Mutational analysis of a nanobody designed against a HepT-like domain-containing protein

Target, a HepT-like domain-containing protein from Cyanophyceae: MRKINVNQITEIITDIENELSRMNQLEKDIKETYEKIPQYPELTITLFESLALKLHNFYTGCERIFQIITDELNGGKPSSFDWHRRLLERMANEQNDRPGVITKNTVKQLKDYLGFRHIVRNIYGFELDIDRLETLVNNYFSVWHNFREDINNFLNWLHQLKDVIKS

Starting nanobody (the binder, numbered sequentially along the chain): QVQLVESGGGLVQPGRSLRLSCAASGYDNTMLTSAWYRQAPGKQRELVASIILFDSTYYADSVKGRFTISRDNGKNTVYLQMNSLKPEDTAVYYCNVDHDPYWGQGTQVTVSS

This is the structural model for those sequences.
Amino acid sequence: MRKINVNQITEIITDIENELSRMNQLEKDIKETYEKIPQYPELTITLFESLALKLHNFYTGCERIFQIITDELNGGKPSSFDWHRRLLERMANEQNDRPGVITKNTVKQLKDYLGFRHIVRNIYGFELDIDRLETLVNNYFSVWHNFREDINNFLNWLHQLKDVIKS
Amino acid sequence: QVQLVESGGGLVQPGRSLRLSCAASGYDNTMLTSAWYRQAPGKQRELVASIILFDSTYYADSVKGRFTISRDNGKNTVYLQMNSLKPEDTAVYYCNVDHDPYWGQGTQVTVSS
């Protein structure tokens, strides 16, 4: 484990909690958008595109939390072109005496979102991948629940670490 | 070009049922939003029911509990089951898919004692 002090642990906790707070708001926005689609058939394409962007932003939020943890505890993110996938996969493993951040099951669920993220970002004109979108929408609340629980467990470990160092 | 053909209308007594069908030909992709509208004489076309790709639905308040929208999985067909029909349901019924600008001729539903 790299030497870390109470102030650094507190900043990590705060930064993760701030991102979780933004992701809680994103959940509300996803639900609102989903419920609006059948109410406004004239806005079908716009609302489906909005939903797809919000699911992309969901993964971006997860990844920001991973980047905070890696930057502060593990020496930074991977340097290869596939660093997004490597970062995600590392989060299930113990590293430098920190526990796994998320479960292997949560990694598997998030891989579906990582692939969608790349397709949306690379498609000129913001074309939708409808088959992928359906899968992501149907699983979103389960994936978000599992991710949030895993991060809360990791936050508990950080609180325990802070208490040990104080003493 | 998308062509929308509505069928299943007719003259029925109050309290009876009808099932409307809509065939969307020339549509070569997954229907994102399918909807039924209706237009009574002298009135504007109004949204009656819709269903989206994820099977979430909307119903106008005037038809909730009486009408059910559905679609055939992976098919270009949309249905409207209309139960407990009332005289105020009398209208020409139109389907629409993905807010297509072209409308079919519709199918007349007349509810009269």

All structures and effects on binding reported here were computed by a predictive model rather than measured.

1. The first mutant changed leucine 53 to lysine and aspartate 55 to glycine in CDR2. Leu53 had rested against target Phe48, Ile130 and Glu134, while Asp55 had no stable contact. The pair was predicted to be beneficial and became the current lead. Lys53 still touched Ile130 and formed a salt bridge with Glu134. A positive charge may suit this acidic edge, although the mutations were not separated.

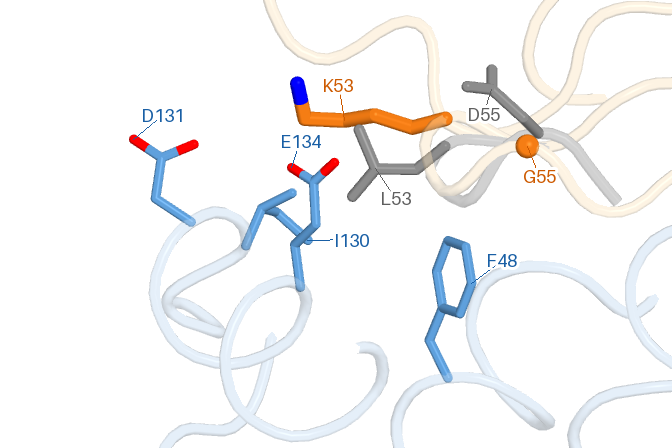
Leucine 53 to lysine and aspartate 55 to glycine near target Phe48, Ile130, Asp131 and Glu134, with old side chains gray, new ones orange and target residues blue. In every panel, a dashed line is a polar contact in that particular model; the text counts only contacts that most of the models share.

2. Serine 50 to valine replaced a CDR2 residue hydrogen-bonded to the backbone of target Pro38. The mutant scored far below the current lead, and the model could not place it reliably. Valine lacks a hydroxyl and is branched, so it probably lost the bond and may have crowded the site.

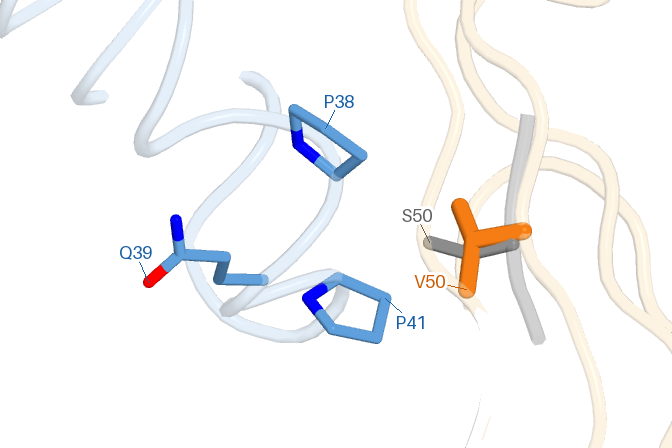
Serine 50 to valine near target Pro38, Gln39 and Pro41.

3. Leucine 32 to tyrosine in CDR1 was paired with histidine 99 to asparagine in CDR3. Leu32 had contacted target Thr44, Phe48 and Ile130, and His99 had touched target Glu42. This mutant underperformed in silico. Asn99 retained Glu42, Tyr32 exchanged Thr44 for Ile45, and binder Lys53 left Ile130 and paired with target Asp131. The larger, more polar ring may have fitted this hydrophobic patch poorly.

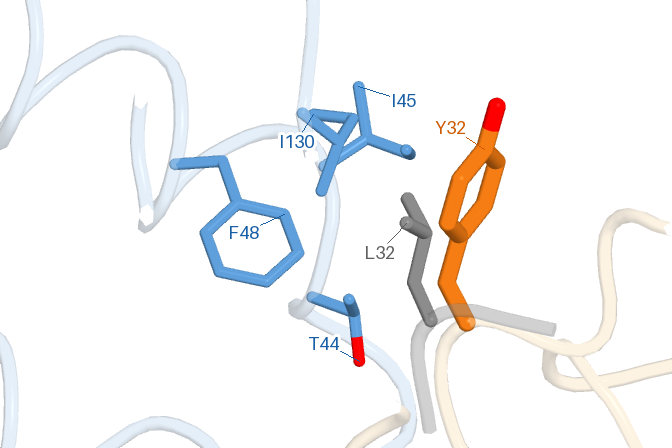
Leucine 32 to tyrosine near target Thr44, Ile45, Phe48 and Ile130.

4. Threonine 33 to leucine in CDR1 accompanied phenylalanine 54 to leucine in CDR2. Thr33 had touched target Pro41 and hydrogen-bonded to Thr44, while Phe54 lay against target Tyr34, Leu133, Glu134 and Val137. The combination was predicted to be neutral and was not kept. Leu33 lost the hydrogen bond but reached Pro38. Leu54 gave up Leu133 and Val137 but met Phe48, and both it and binder Ser56 gained hydrogen bonds to Tyr34, perhaps offsetting the losses.

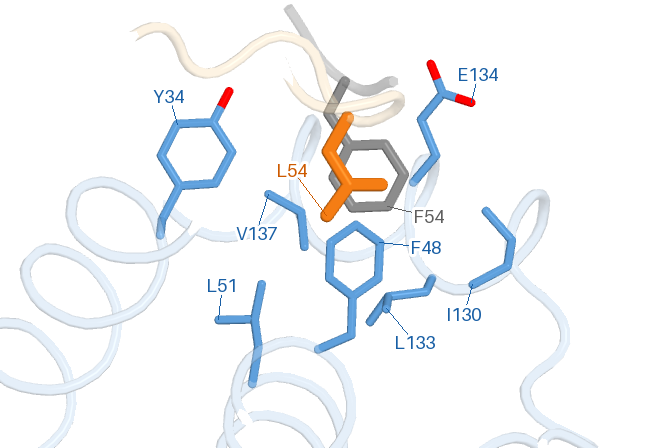
Phenylalanine 54 to leucine near target Tyr34, Phe48, Leu133, Glu134 and Val137.

5. This mutant combined threonine 30 to serine, threonine 33 to leucine and histidine 99 to asparagine. Thr30 had no lasting contact, Thr33 met target Pro41 and Thr44, and His99 met Glu42. It scored about level with the current lead, which was retained. Leu33 traded Thr44 for Pro38, Asn99 added Pro41, and the backbone of binder Phe54 hydrogen-bonded to target Tyr34. Gains and losses may again have balanced.

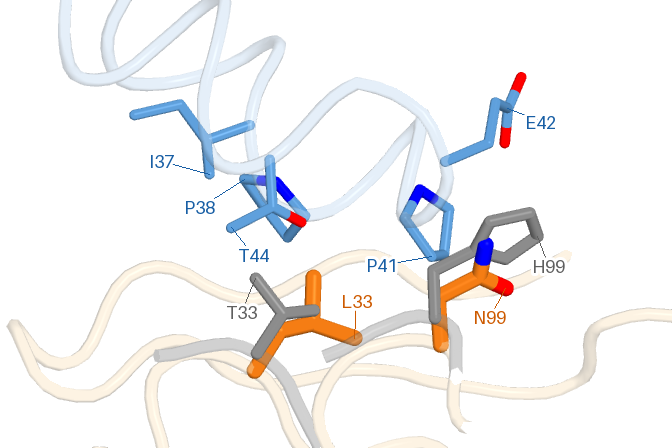
Threonine 33 to leucine and histidine 99 to asparagine near target Pro38, Pro41, Glu42 and Thr44.

6. Serine 56 to leucine altered a CDR2 residue that had touched only target Tyr34. The mutant was predicted to bind better and became the current lead. Leu56 kept Tyr34 and extended to Glu35 and Pro38. Its longer, nonpolar side chain probably covered helix surface that serine had left exposed.

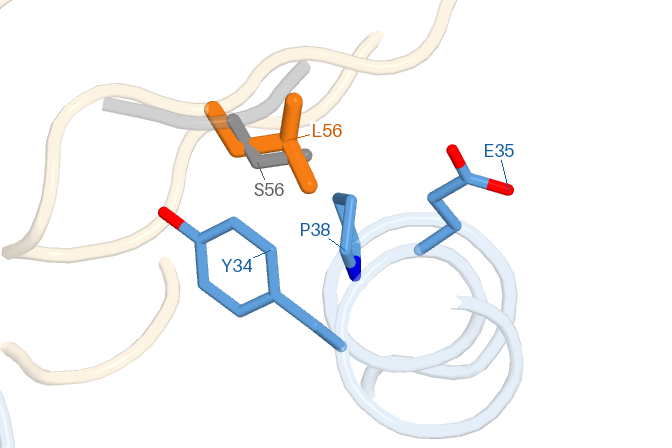
Serine 56 to leucine near target Tyr34, Glu35 and Pro38.

7. Isoleucine 52 to valine, threonine 57 to isoleucine and tyrosine 58 to glutamate were made together in CDR2. Ile52 had contacted target Tyr34, Ile37 and Pro38, Thr57 had grazed Pro38, and Tyr58 had covered Pro38 and Gln39. By the model, the mutant was far less likely to bind, and no dependable bound structure emerged. Shortening Ile52 while replacing an aromatic ring with a charge may have stripped the nonpolar cover from Pro38.

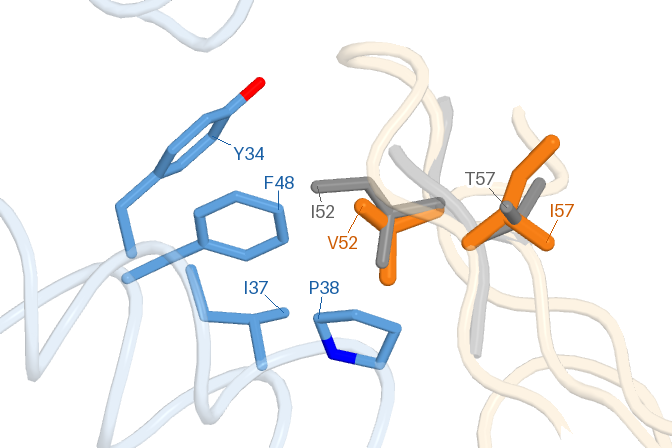
Isoleucine 52 to valine and threonine 57 to isoleucine, laid onto the earlier design's pose, near target Tyr34, Ile37, Pro38 and Phe48.

8. Threonine 30 to serine and serine 34 to methionine in CDR1 were combined with histidine 99 to asparagine. Of the old residues, only His99 consistently touched the target, at Glu42. The mutant outperformed the current lead in silico and replaced it. Asn99 kept Glu42, Ser30 brushed target Ile130, and binder Ile52 gained target Phe48. Met34 made no stable contact, so the contacts did not clearly explain the gain. An indirect effect on loop shape was possible, but no mutation was isolated.

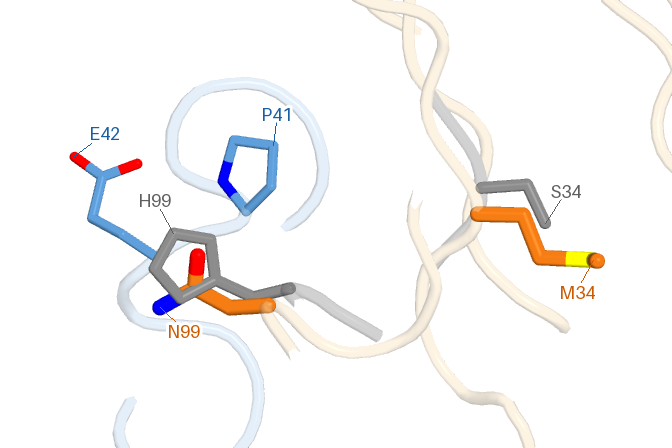
Histidine 99 to asparagine and serine 34 to methionine, shown with target Pro41 and Glu42.

9. Leucine 32 to tyrosine and threonine 33 to leucine changed neighbors that together contacted target Pro41, Thr44, Phe48 and Ile130. The pair was predicted to be deleterious. Leu33 reached target Ile37 but lost Thr44, and binder Tyr32, Ile52 and Phe54 all lacked contact with Phe48. Added bulk in CDR1 may have loosened the hydrophobic cluster it shared with CDR2.

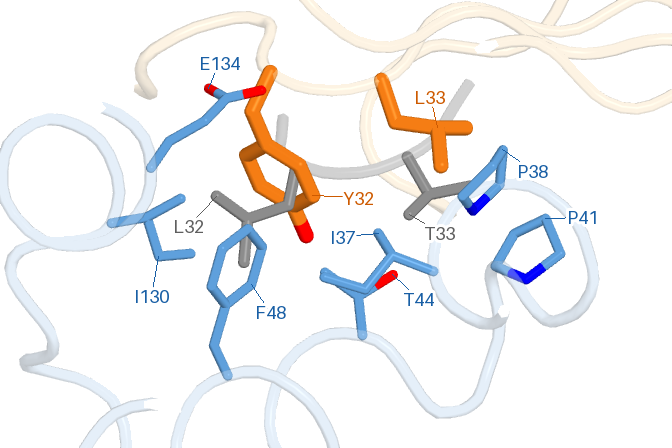
Leucine 32 to tyrosine and threonine 33 to leucine near target Ile37, Pro41, Thr44, Phe48 and Ile130.

10. Leucine 56 to threonine replaced the side chain spanning target Tyr34, Glu35 and Pro38. This mutant scored below the current lead. Thr56 gained a hydrogen bond to Tyr34 and kept Pro38, but fell short of Glu35. Taken with the earlier serine, this suggested that nonpolar reach mattered more here than a hydroxyl.

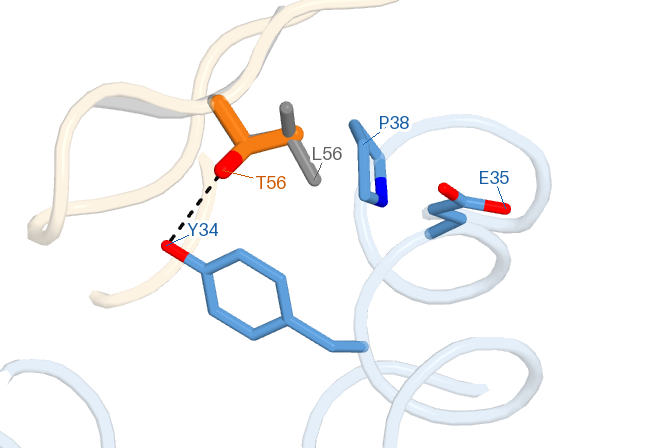
Leucine 56 to threonine near target Tyr34, Glu35 and Pro38.

11. Threonine 33 to leucine and phenylalanine 54 to leucine were joined by threonine 57 to alanine. Thr33 had met target Pro41 and Thr44, Thr57 had skimmed Pro38, and Phe54 now contacted Tyr34, Phe48, Ile130, Leu133 and Glu134. Predicted binding was worse. Leu33 lost Thr44, Ala57 still skimmed Pro38, and Leu54 touched only Glu134 and Asn138. Unlike in mutant 4, Leu54 had left the hydrophobic patch, which may explain the different outcome.

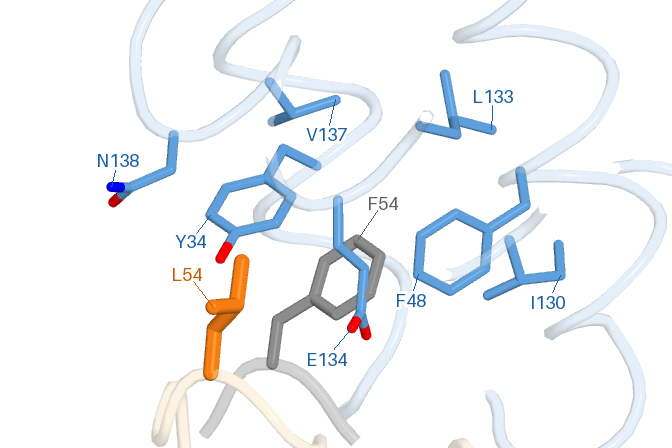
Phenylalanine 54 to leucine near target Tyr34, Phe48, Ile130, Leu133, Glu134 and Asn138.

12. Threonine 33 to leucine was paired with isoleucine 52 to leucine. Thr33 had hydrogen-bonded to target Thr44, and Ile52 had contacted Tyr34, Ile37, Pro38 and Phe48. The mutant underperformed in silico. Leu33 and binder Leu32 lost Thr44, while Leu52 and binder Phe54 lost Phe48. Binder Ser30 and Lys53 gained polar contacts with target Asp131, which apparently did not compensate.

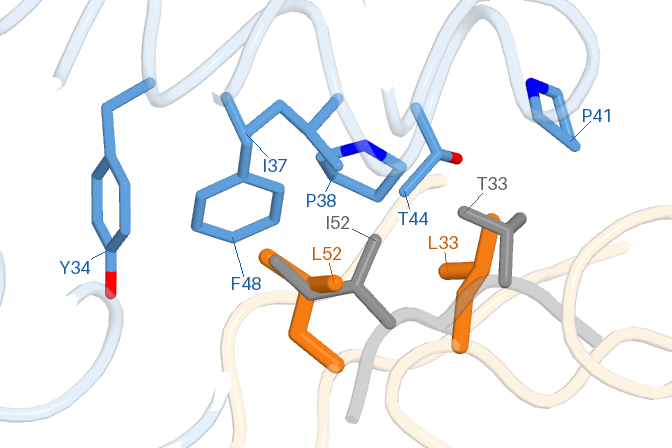
Isoleucine 52 to leucine and threonine 33 to leucine near target Tyr34, Ile37, Pro38, Pro41, Thr44 and Phe48.

13. Isoleucine 52 to valine, made alone, removed a methylene group from the residue nestled among target Tyr34, Ile37, Pro38 and Phe48. The mutation was predicted to be deleterious. Val52 lost Tyr34 but kept the others, suggesting that it underfilled the site. The drop was smaller than in mutant 7, hinting that the mutations at 57 or 58 had contributed there.

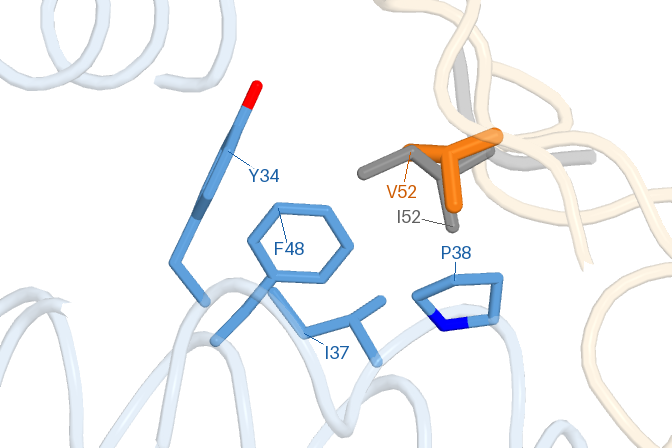
Isoleucine 52 to valine near target Tyr34, Ile37, Pro38 and Phe48.

14. Isoleucine 52 to leucine was combined with threonine 57 to alanine. Both old residues had touched target Pro38, Thr57 only lightly, and Ile52 had also met Tyr34, Ile37 and Phe48. The mutant was predicted to bind much worse. Ala57 still grazed Pro38, but Leu52 lost Phe48 and binder Phe54 lost Phe48 and Ile130. Leucine's different branching may have disturbed the cluster, although the contacts did not explain why the drop exceeded that of mutant 12.

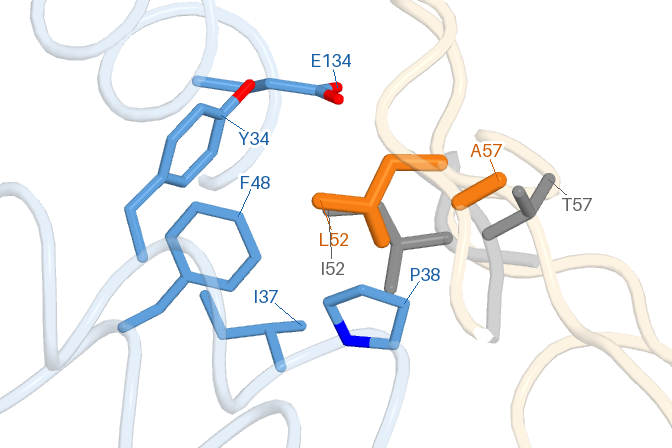
Isoleucine 52 to leucine and threonine 57 to alanine near target Tyr34, Ile37, Pro38, Phe48 and Glu134.

15. Methionine 31 to isoleucine, leucine 32 to tyrosine and phenylalanine 54 to leucine were introduced together. Met31, in CDR1, had no stable contact, whereas Leu32 and Phe54 both met target Phe48 and Ile130. The mutant scored far below the current lead. Ile31 remained uninvolved, Tyr32 kept only Ile130, and Leu54 touched only Glu134 and Asn138. Binder Ile52 also lost Phe48, so weakened hydrophobic packing was the likely cause.

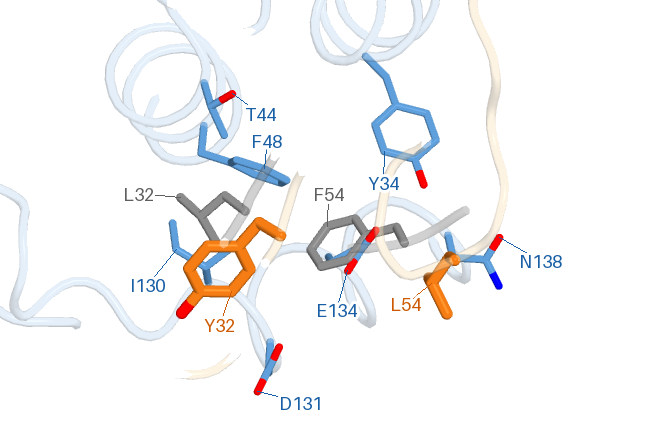
Phenylalanine 54 to leucine and leucine 32 to tyrosine near target Tyr34, Thr44, Phe48, Ile130, Glu134 and Asn138.

16. This mutant carried serine 50 to arginine, phenylalanine 54 to tryptophan and tyrosine 58 to phenylalanine. Ser50 had hydrogen-bonded to target Pro38, Phe54 had occupied the patch around Phe48, and Tyr58 had covered Pro38 and Gln39. The set was predicted to be strongly deleterious. Phe58 kept those contacts, Trp54 added target Leu51, and Arg50 hydrogen-bonded to Thr44 and the backbones of Ile37 and Pro38. However, binder Thr33 lost Pro41 and its bond to Thr44, and Leu32 lost Thr44. Arginine may have displaced CDR1, though its effect was not isolated.

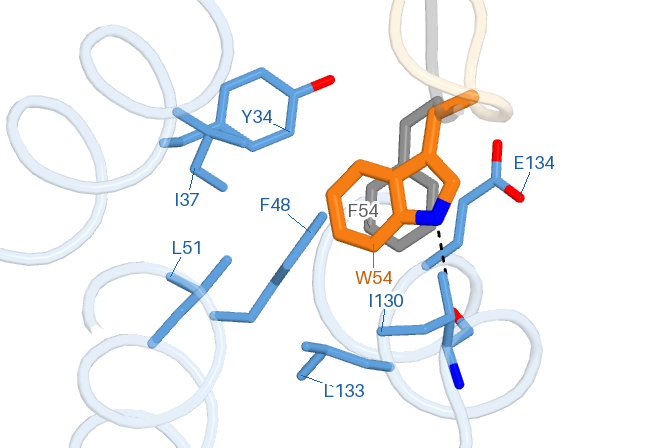
Phenylalanine 54 to tryptophan near target Tyr34, Phe48, Leu51, Ile130, Leu133 and Glu134.

17. Leucine 32 to tyrosine and isoleucine 52 to leucine changed residues that shared target Phe48, with Leu32 also touching Thr44 and Ile130. The model judged this mutant less likely to bind. Tyr32 retained only Ile130, and Leu52 exchanged Phe48 for Glu134. Binder Thr33 lost its hydrogen bond to Thr44 and Phe54 lost Phe48, suggesting that both loops had shifted.

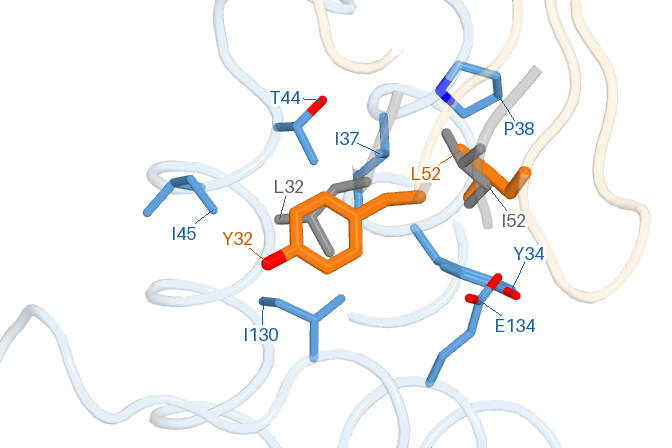
Isoleucine 52 to leucine and leucine 32 to tyrosine near target Tyr34, Ile37, Pro38, Thr44, Ile130 and Glu134.

18. Leucine 32 to tyrosine and phenylalanine 54 to leucine, both at residues contacting target Phe48 and Ile130, were tested with Met31 unchanged. The mutant underperformed by a wide margin in silico. Tyr32 touched Ile130 and Asp131, Leu54 touched Glu134 and Asn138, and neither they nor binder Ile52 reached Phe48. This probably reflected the same loss of packing as in mutant 15, and showed that the large drop did not require the mutation at 31.

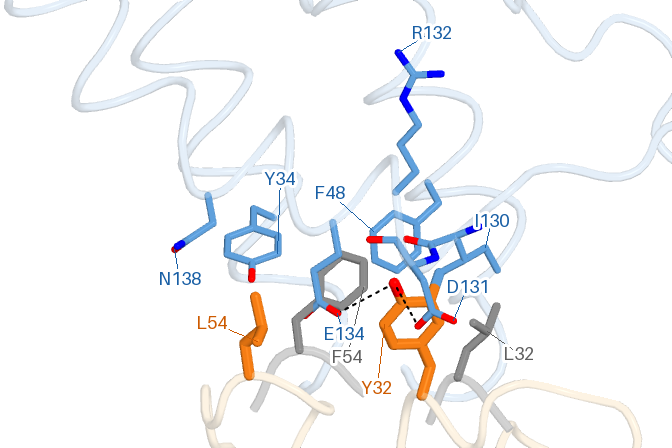
Phenylalanine 54 to leucine and leucine 32 to tyrosine near target Tyr34, Phe48, Ile130, Asp131, Glu134 and Asn138.

Mutant 8 was the best design overall, with a confidently modelled interface and far better predicted binding than the starting nanobody. It carried Lys53 and Gly55 from mutant 1, Leu56 from mutant 6, and its own Ser30, Met34 and Asn99.

Final sequence: QVQLVESGGGLVQPGRSLRLSCAASGYDNSMLTMAWYRQAPGKQRELVASIIKFGLTYYADSVKGRFTISRDNGKNTVYLQMNSLKPEDTAVYYCNVDNDPYWGQGTQVTVSS

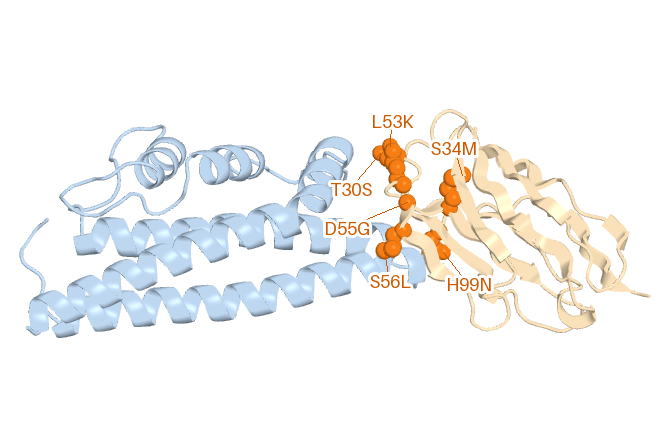
The whole final complex, with the target pale blue, the binder pale orange and side chains that differ from the start as orange spheres.

Against this target, the predictions favored closely fitted hydrophobic side chains around Phe48. The binder supplied these through leucine at 32, isoleucine at 52 and phenylalanine at 54, which also covered target Tyr34, Ile37, Ile130 and Leu133. At 56, leucine was preferred to serine or threonine along the helix bearing Tyr34 to Pro38. Binder Tyr58 covered Pro38 and Gln39, while Ala35 and framework Leu47 met Pro41. Small hydroxyl-bearing residues appeared to suit position 50, which hydrogen-bonded to the Pro38 backbone, and position 33, which hydrogen-bonded to Thr44. Lysine at 53 and asparagine at 99 were accommodated near the acidic edges, but improved predictions only alongside other mutations, and the Lys53 salt bridge to Glu134 was absent from the final model.

The predictions argued against tyrosine at 32, valine or leucine at 52, and valine or arginine at 50, although only the valines were tested alone. Mutants with leucine at 33 or 54 were neutral at best. Extra polar contacts, including the recurring salt bridge from binder Lys53 to target Asp131, did not rescue mutants that lost packing against Phe48 or Thr44.